A tryptophan sits in a loop of the PqqA binding protein from Pseudomonadota, offering a broad ring to pack against and a ring NH to hydrogen-bond with. Together with a neighboring strand and helix, it forms the target site for our nanobody. The structures are computed, and whether binding goes up or down is likewise a prediction that no measurement has checked.

Here is the target: MGTERCNCIKVRGRVLTALTLQSIPRVSPGFRLQYEPAQECHVLLYPEGMVKLNQTAGEILSRCDGQRSVNEVVAELEQAFSTTGLETDVMAFMTLAKEQLWLSWE

Here is the starting nanobody: QVQLVESGGGLVQPGGSLRLSCVASGFTSNPLVIIAMGWFRQAPGKEREGLSLISMDSSGRTSYSDSVKGRFTISRDNAKNTVYLQMNSLKPEDTAVYYCVAKLTSRFFEVDYWGQGTQVTVSS

Here is the predicted structure of the unmutated complex.
Amino acid sequence: MGTERCNCIKVRGRVLTALTLQSIPRVSPGFRLQYEPAQECHVLLYPEGMVKLNQTAGEILSRCDGQRSVNEVVAELEQAFSTTGLETDVMAFMTLAKEQLWLSWE
Amino acid sequence: QVQLVESGGGLVQPGGSLRLSCVASGFTSNPLVIIAMGWFRQAPGKEREGLSLISMDSSGRTSYSDSVKGRFTISRDNAKNTVYLQMNSLKPEDTAVYYCVAKLTSRFFEVDYWGQGTQVTVSS
Repeated sequence: MGTERCNCIKVRGRVLTALTLQSIPRVSPGFRLQYEPAQECHVLLYPEGMVKLNQTAGEILSRCDGQRSVNEVVAELEQAFSTTGLETDVMAFMTLAKEQLWLSWE
Repeated sequence: QVQLVESGGGLVQPGGSLRLSCVASGFTSNPLVIIAMGWFRQAPGKEREGLSLISMDSSGRTSYSDSVKGRFTISRDNAKNTVYLQMNSLKPEDTAVYYCVAKLTSRFFEVDYWGQGTQVTVSS
């Protein structure tokens, strides 16, 4: 039973795009991530409004550029905050962000 | 998708009243939980000003800034995911764009969603 992660396997749609450590997330095309120096936070801008992000959400999303795998994002965050064990929390955030339409991956 | 839509703005004479509404949608089955909703405003050339918040839990606790306390009343209808701002005794200095804000949280994340705003103009 050949299982390729190509378009031909996506007959069932987006349900087949579960998040893994090898996924490469990016901020969704309908949103623009922007840092607001006066408020010292990131915001997501979209046509219907704006989302003001807390520090943790902003730090994760700013690294989701379509060039880093989830594993690489976790590693960078653990280094930046001198900690370990962020994998579960980062992946939970990414799943949540996908449901908000902020984030996508293949 | 999550959306906040304000309505009820417009032109009103000093001393008049307006009632703003904000409908929150896109939160069904959403892992983020709305914990509070409220209103901010921004007058031309000024910083955004927080006006009122209401907790979306069973307490329904409210708070008000000193600038509107006694004149504005926040209320909610949880069945409709809607909050209201009753604005009485309006003054020209209340002229601003009024924004609905929803504070959402999950275990580790807090975010604020902002609507596009509705214009309120208090003028003769």

That tryptophan is target Trp102, and it meets Val111 and Tyr113 from the nanobody's third binding loop, CDR3. Nanobody Asp112 and Trp114 pair backbones with the target strand at Lys52 and Met50, while CDR1 lies against the helix carrying target Leu96 and Gln100. Numbering is sequential along each chain, and every substitution is on the nanobody.

We begin with Asn30 to Thr in CDR1, and predicted binding is reduced. The asparagine hydrogen-bonds to target Gln100, which the shorter, branched threonine may struggle to reach. The variant has no reliable placement on the target, so the starting design remains the current lead.

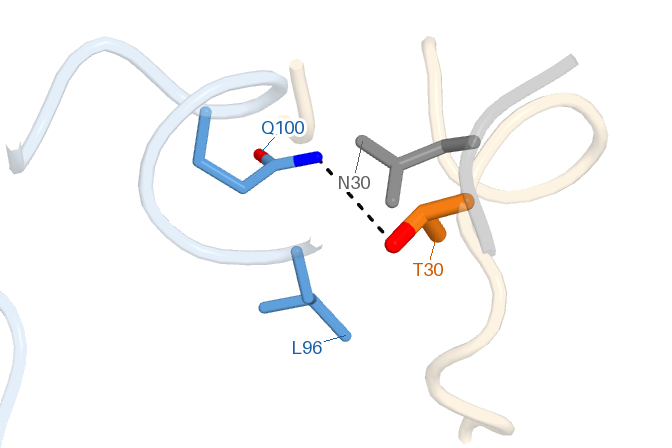
Asn30 to Thr is shown near target Leu96 and Gln100, with the old side chain gray, the new one orange and target residues blue. Throughout, dashed lines are the polar contacts of just the one model drawn; the discussion ignores those that don't recur across predictions.

Next come Phe109 to Met and Asp112 to Glu in CDR3, and predicted affinity rises. The phenylalanine lies against target Thr56, Ile60 and Phe93. The flexible methionine keeps Phe93 and trades the others for target Leu96 and Trp102. Glutamate preserves the backbone bond to target Lys52 and also packs against it. Either could supply the gain, and both are carried forward.

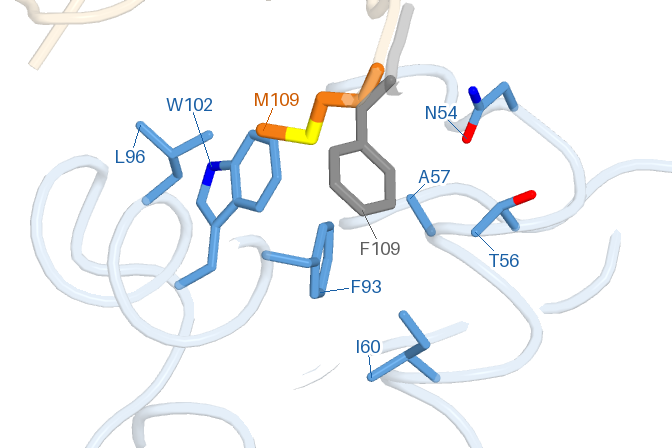
Phe109 to Met appears among target Thr56, Ile60, Phe93, Leu96 and Trp102.

With Leu32 to Thr, Glu112 to Arg and Tyr113 to Phe, the nanobody is predicted to bind far worse. In the current lead these positions touch target Gln100, Lys52, Val51 and Trp102, but the variant cannot be placed with confidence. Arginine may repel the lysine, and phenylalanine lacks tyrosine's hydrogen-bonding hydroxyl, although this trial cannot separate the causes.

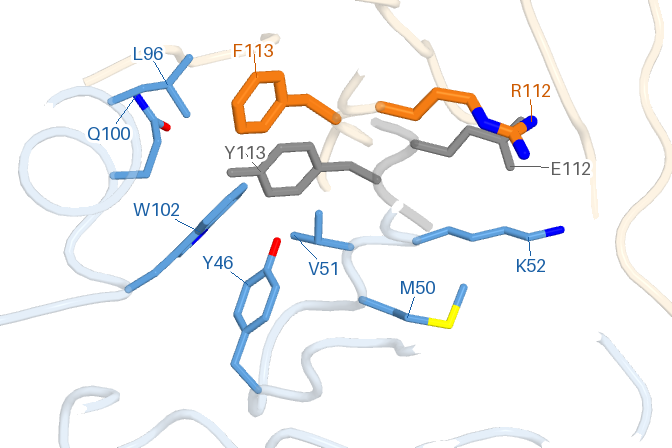
Tyr113 to Phe and Glu112 to Arg are drawn with target Val51, Lys52, Gln100 and Trp102.

Phe108 to Leu, in CDR3, is predicted to boost binding. Where the ring rests on target Ala92, leucine contacts target Asp89, Ala92 and Leu96, on successive helical turns. A smaller, branched side chain seems to follow this surface better. Leu108 joins the current lead.

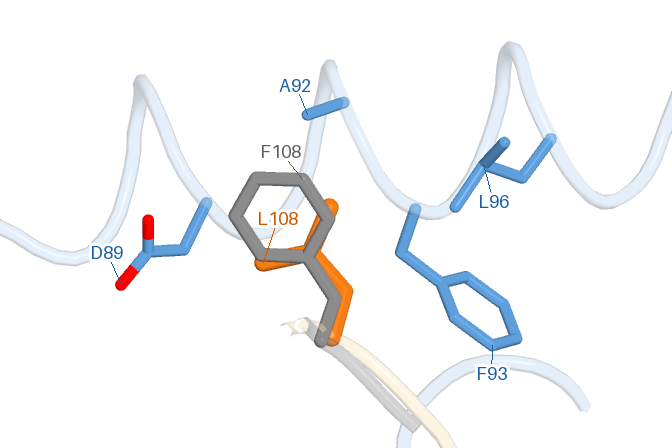
Phe108 to Leu is shown beside target Asp89, Ala92, Phe93 and Leu96.

Now take Tyr113 to Phe alone: predicted affinity falls. The ring still packs against target Val51 and Trp102, but the hydrogen bonds to target Gln100 and Trp102 disappear. That suggests the hydroxyl contributes something packing cannot replace, so tyrosine stays.

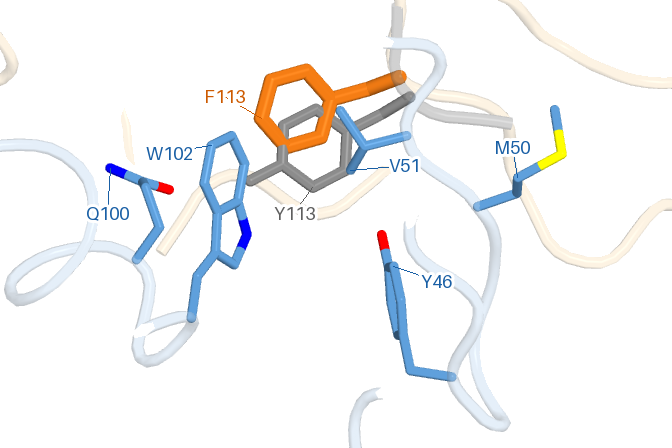
Tyr113 to Phe appears with target Tyr46, Val51, Gln100 and Trp102.

For Glu110 to Arg with Val111 to Glu, predicted binding is sharply reduced. Nanobody Glu110 only grazes target Asn54, whereas Val111 nestles among target Val51, Leu53 and Trp102. Burying a charge among those nonpolar groups is probably costly, though with no dependable model of this complex, that is an inference.

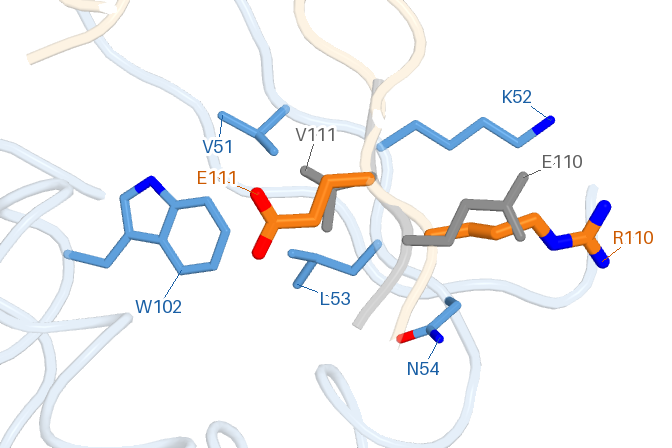
Val111 to Glu and Glu110 to Arg are laid onto the earlier design's pose, near target Val51, Leu53, Asn54 and Trp102.

Val111 to Ile with Glu112 to Arg is predicted to diminish binding greatly. Again, no convincing bound arrangement emerges. Isoleucine may crowd the space valine fills, and arginine would bring positive charge alongside target Lys52. Both variants carrying Arg112 have now fared badly, but neither isolates it.

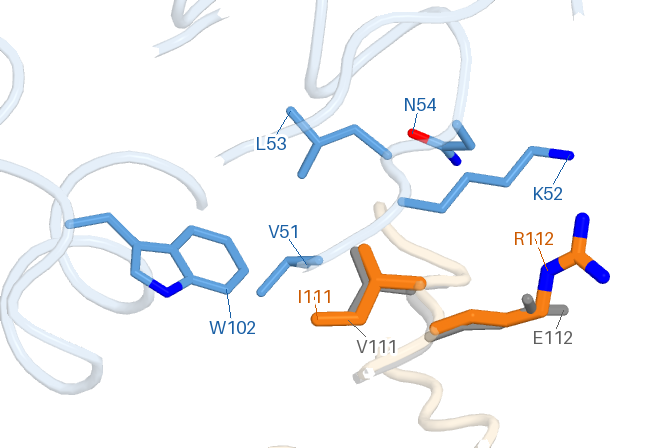
Val111 to Ile and Glu112 to Arg are shown with target Val51, Lys52, Leu53 and Trp102.

Back in CDR1, Leu32 to Gly, Val33 to Ile and Ile34 to Ser arrive together, and predicted binding is greatly improved. Position 32 gives up its packing on target Gln100, Ile33 just brushes target Leu96 and Gln100, and position 34 has no lasting contact before or after. Those contacts hardly explain the gain.

Elsewhere, nanobody Asn30 gains a hydrogen bond to target Glu99, and nanobody Glu110 pairs backbones with target Asn54, while nanobody Pro31 and Gln116 lose contacts. Perhaps a less bulky CDR1 lets the interface settle differently. All three substitutions enter the current lead.

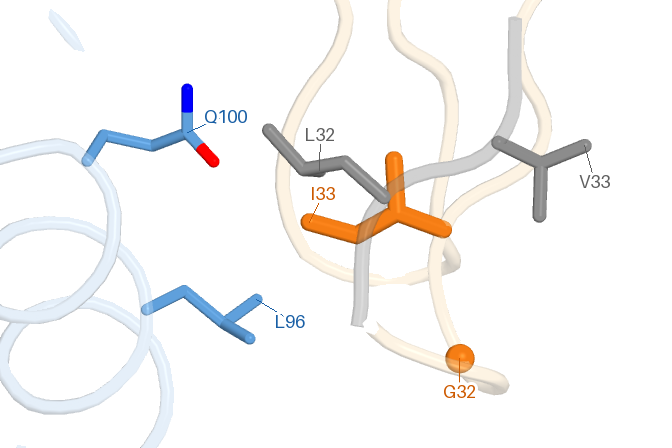
Val33 to Ile and Leu32 to Gly are drawn near target Leu96 and Gln100.

Ile33 to Leu leaves predicted binding essentially unchanged. Leucine keeps a faint touch on target Gln100, and nanobody Leu108 shifts from target Ala92 and Leu96 toward Asn54 and Thr56. This peripheral position appears to accept either isomer, and the current lead keeps isoleucine.

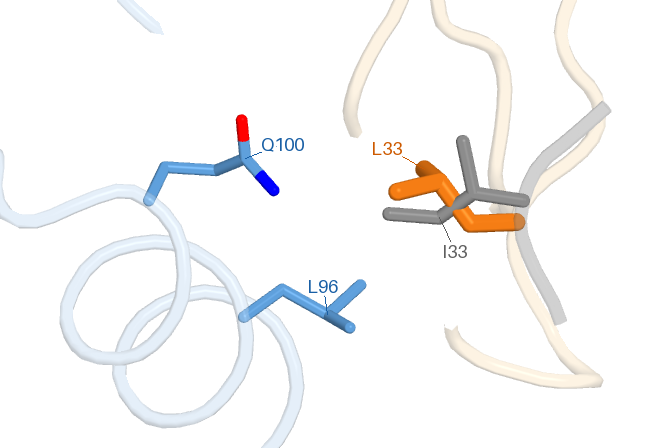
Ile33 to Leu appears beside target Leu96 and Gln100.

With Tyr113 to Met, the design is predicted to bind worse. Methionine still reaches target Val51 and Trp102, but loses the packing on target Tyr46 and the hydrogen bonds to Gln100 and Trp102. Nonpolar bulk apparently does only part of tyrosine's job.

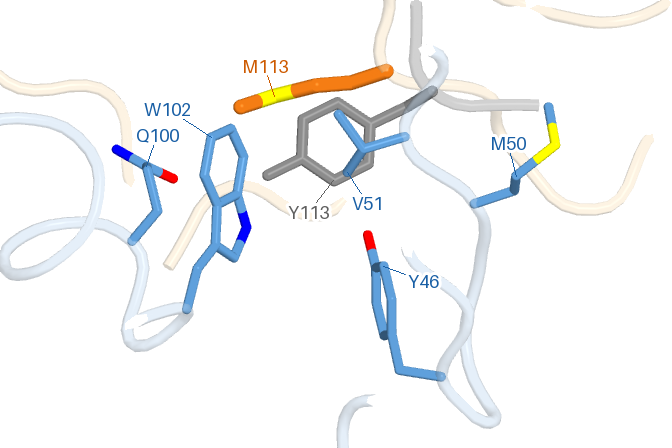
Tyr113 to Met is shown among target Tyr46, Val51, Gln100 and Trp102.

The next trial combines Arg107 to Lys, Glu110 to Leu and Tyr113 to Thr, and predicted affinity falls steeply. Arginine's salt bridge to target Asp89 gives way to simple packing. Leucine retains the backbone bond to target Asn54. Threonine merely skims target Tyr46, Met50 and Val51, without tyrosine's hydrogen bonds. The losses at 107 and 113 could both contribute.

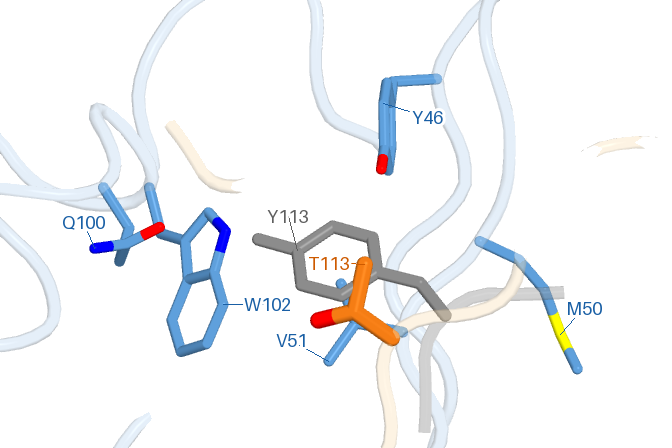
Tyr113 to Thr is drawn with target Tyr46, Met50, Val51, Gln100 and Trp102.

Leu104 to Ser, in CDR3, is predicted to diminish binding severely. The leucine scarcely reaches target Gln100, and serine makes no stable contact, so direct interactions explain little. However, nanobody Tyr113 loses its packing on target Tyr46 and its hydrogen bond to target Trp102. Leu104 may support the loop shape that holds the tyrosine in place.

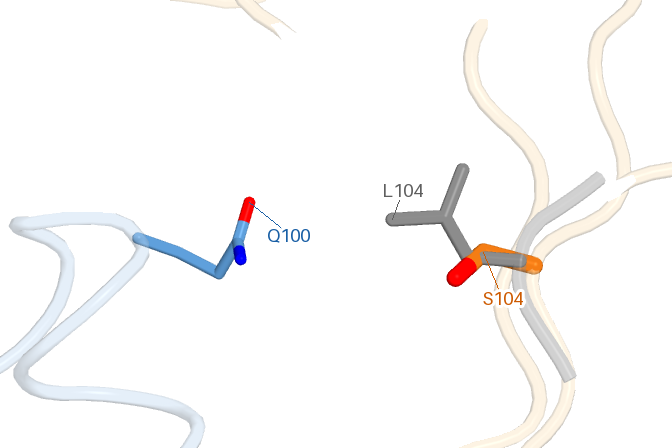
Leu104 to Ser is shown near target Gln100.

With Glu110 to Arg alone, predicted binding is about the same. The backbone pairing with target Asn54 survives the charge reversal, and added contact with that residue brings no clear benefit, so glutamate stays. This points to Val111 to Glu as the likelier problem in the earlier pair, although the lead has changed since then.

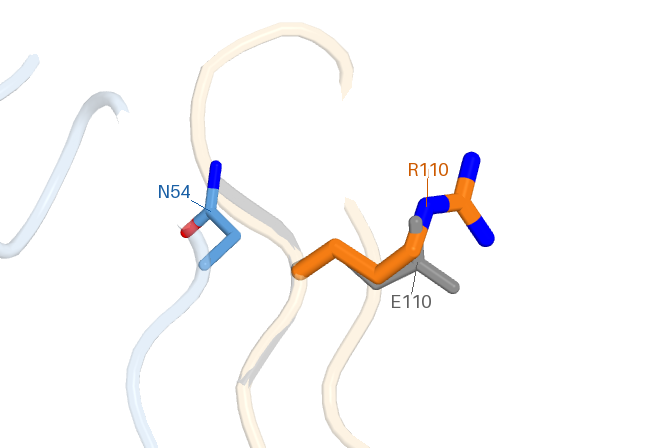
Glu110 to Arg appears next to target Asn54.

Pair Ile33 to Leu with Tyr113 to Phe, and predicted binding is reduced. Leucine now rests against target Leu96. Phenylalanine contacts target Val51, Gln100 and Trp102, but lacks tyrosine's hydrogen bonds and its contact with target Tyr46. The added CDR1 packing does not appear to compensate.

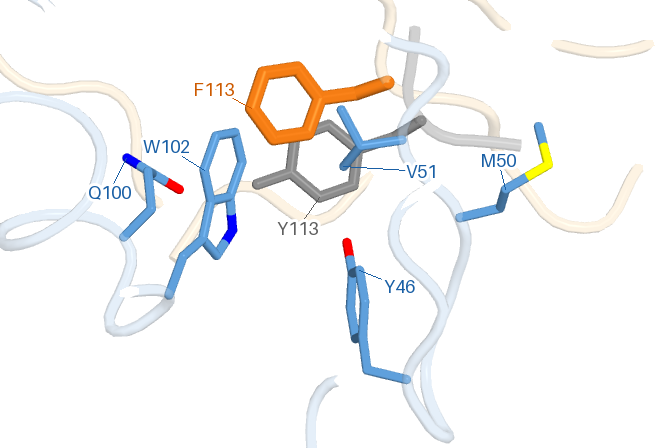
Tyr113 to Phe is shown with target Tyr46, Val51, Gln100 and Trp102.

When Tyr113 to Phe is made by itself on this same lead, predicted affinity again falls. The same hydrogen bonds and the packing on target Tyr46 vanish, so this substitution is probably enough to account for the previous result.

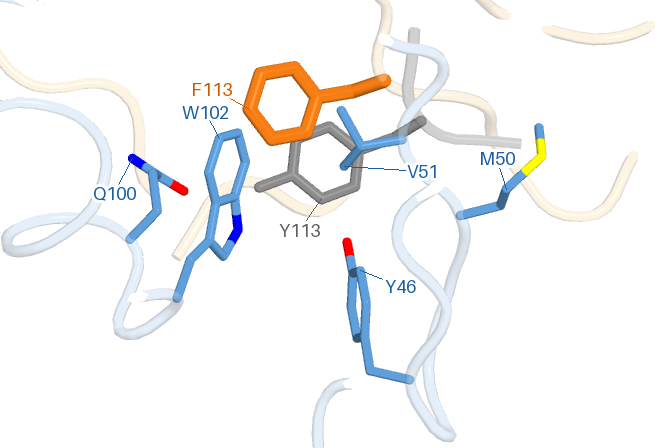
Target Tyr46, Met50, Val51, Gln100 and Trp102 are drawn around Tyr113 to Phe.

A variant with Met109 to Phe, Val111 to Leu and Glu112 to Asp is predicted to bind much worse. Phenylalanine spreads across target Thr56, Ala57, Ile60, Asp89 and Phe93, abandoning Leu96 and Trp102. Leucine keeps target Trp102 but leaves Val51 and Leu53 for Leu96. Aspartate holds the backbone bond to target Lys52 without packing against it. Each substitution looks conservative, yet together they seem to spoil the fit between strand and helix.

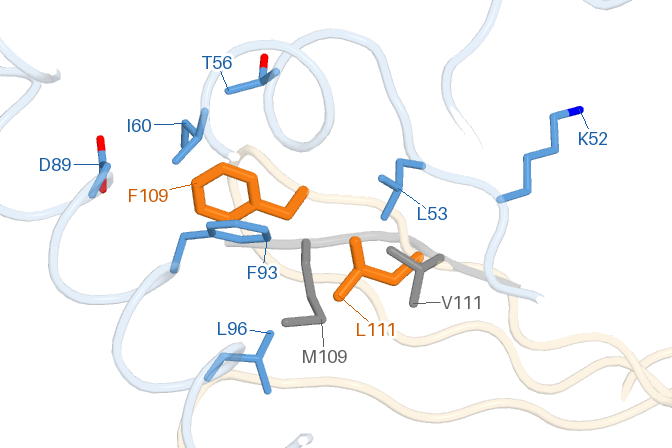
Met109 to Phe and Val111 to Leu appear with target Leu53, Thr56, Ile60, Phe93 and Leu96.

The best design overall therefore carries Leu32 to Gly, Val33 to Ile, Ile34 to Ser, Phe108 to Leu, Phe109 to Met and Asp112 to Glu. It is predicted to bind far better than the start, and its interface is modelled with confidence.

Here is its sequence: QVQLVESGGGLVQPGGSLRLSCVASGFTSNPGISIAMGWFRQAPGKEREGLSLISMDSSGRTSYSDSVKGRFTISRDNAKNTVYLQMNSLKPEDTAVYYCVAKLTSRLMEVEYWGQGTQVTVSS

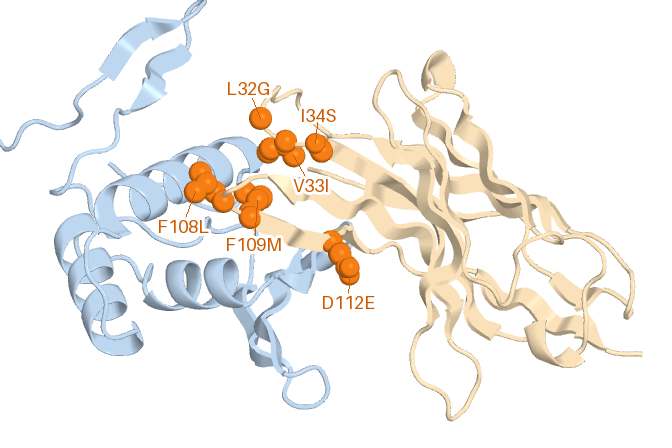
The whole final complex is shown with the target pale blue, the nanobody pale orange and the side chains that differ from the start as orange spheres.

So what does this target want? The predictions favor a CDR3 that pairs its backbone with the target strand, using nanobody positions 110 and 112 and the adjoining framework residue 114. Position 110 accepts either glutamate or arginine. The clearest side-chain preference is for tyrosine at 113, which combines ring packing with hydrogen bonds to target Gln100 and Trp102.

Around that tyrosine, the predictions favor leucine at 108 along the helix and leucine at 104, probably as a support. With evidence only from combined substitutions, they also favor compact valine at 111, flexible methionine at 109, glutamate at 112 beside target Lys52, arginine at 107 facing target Asp89, and a slimmer CDR1.

They argue against replacing Tyr113, putting serine at 104 or putting threonine in place of Asn30. More tentatively, they warn against positive charge at 112, and against charge or extra bulk at 111.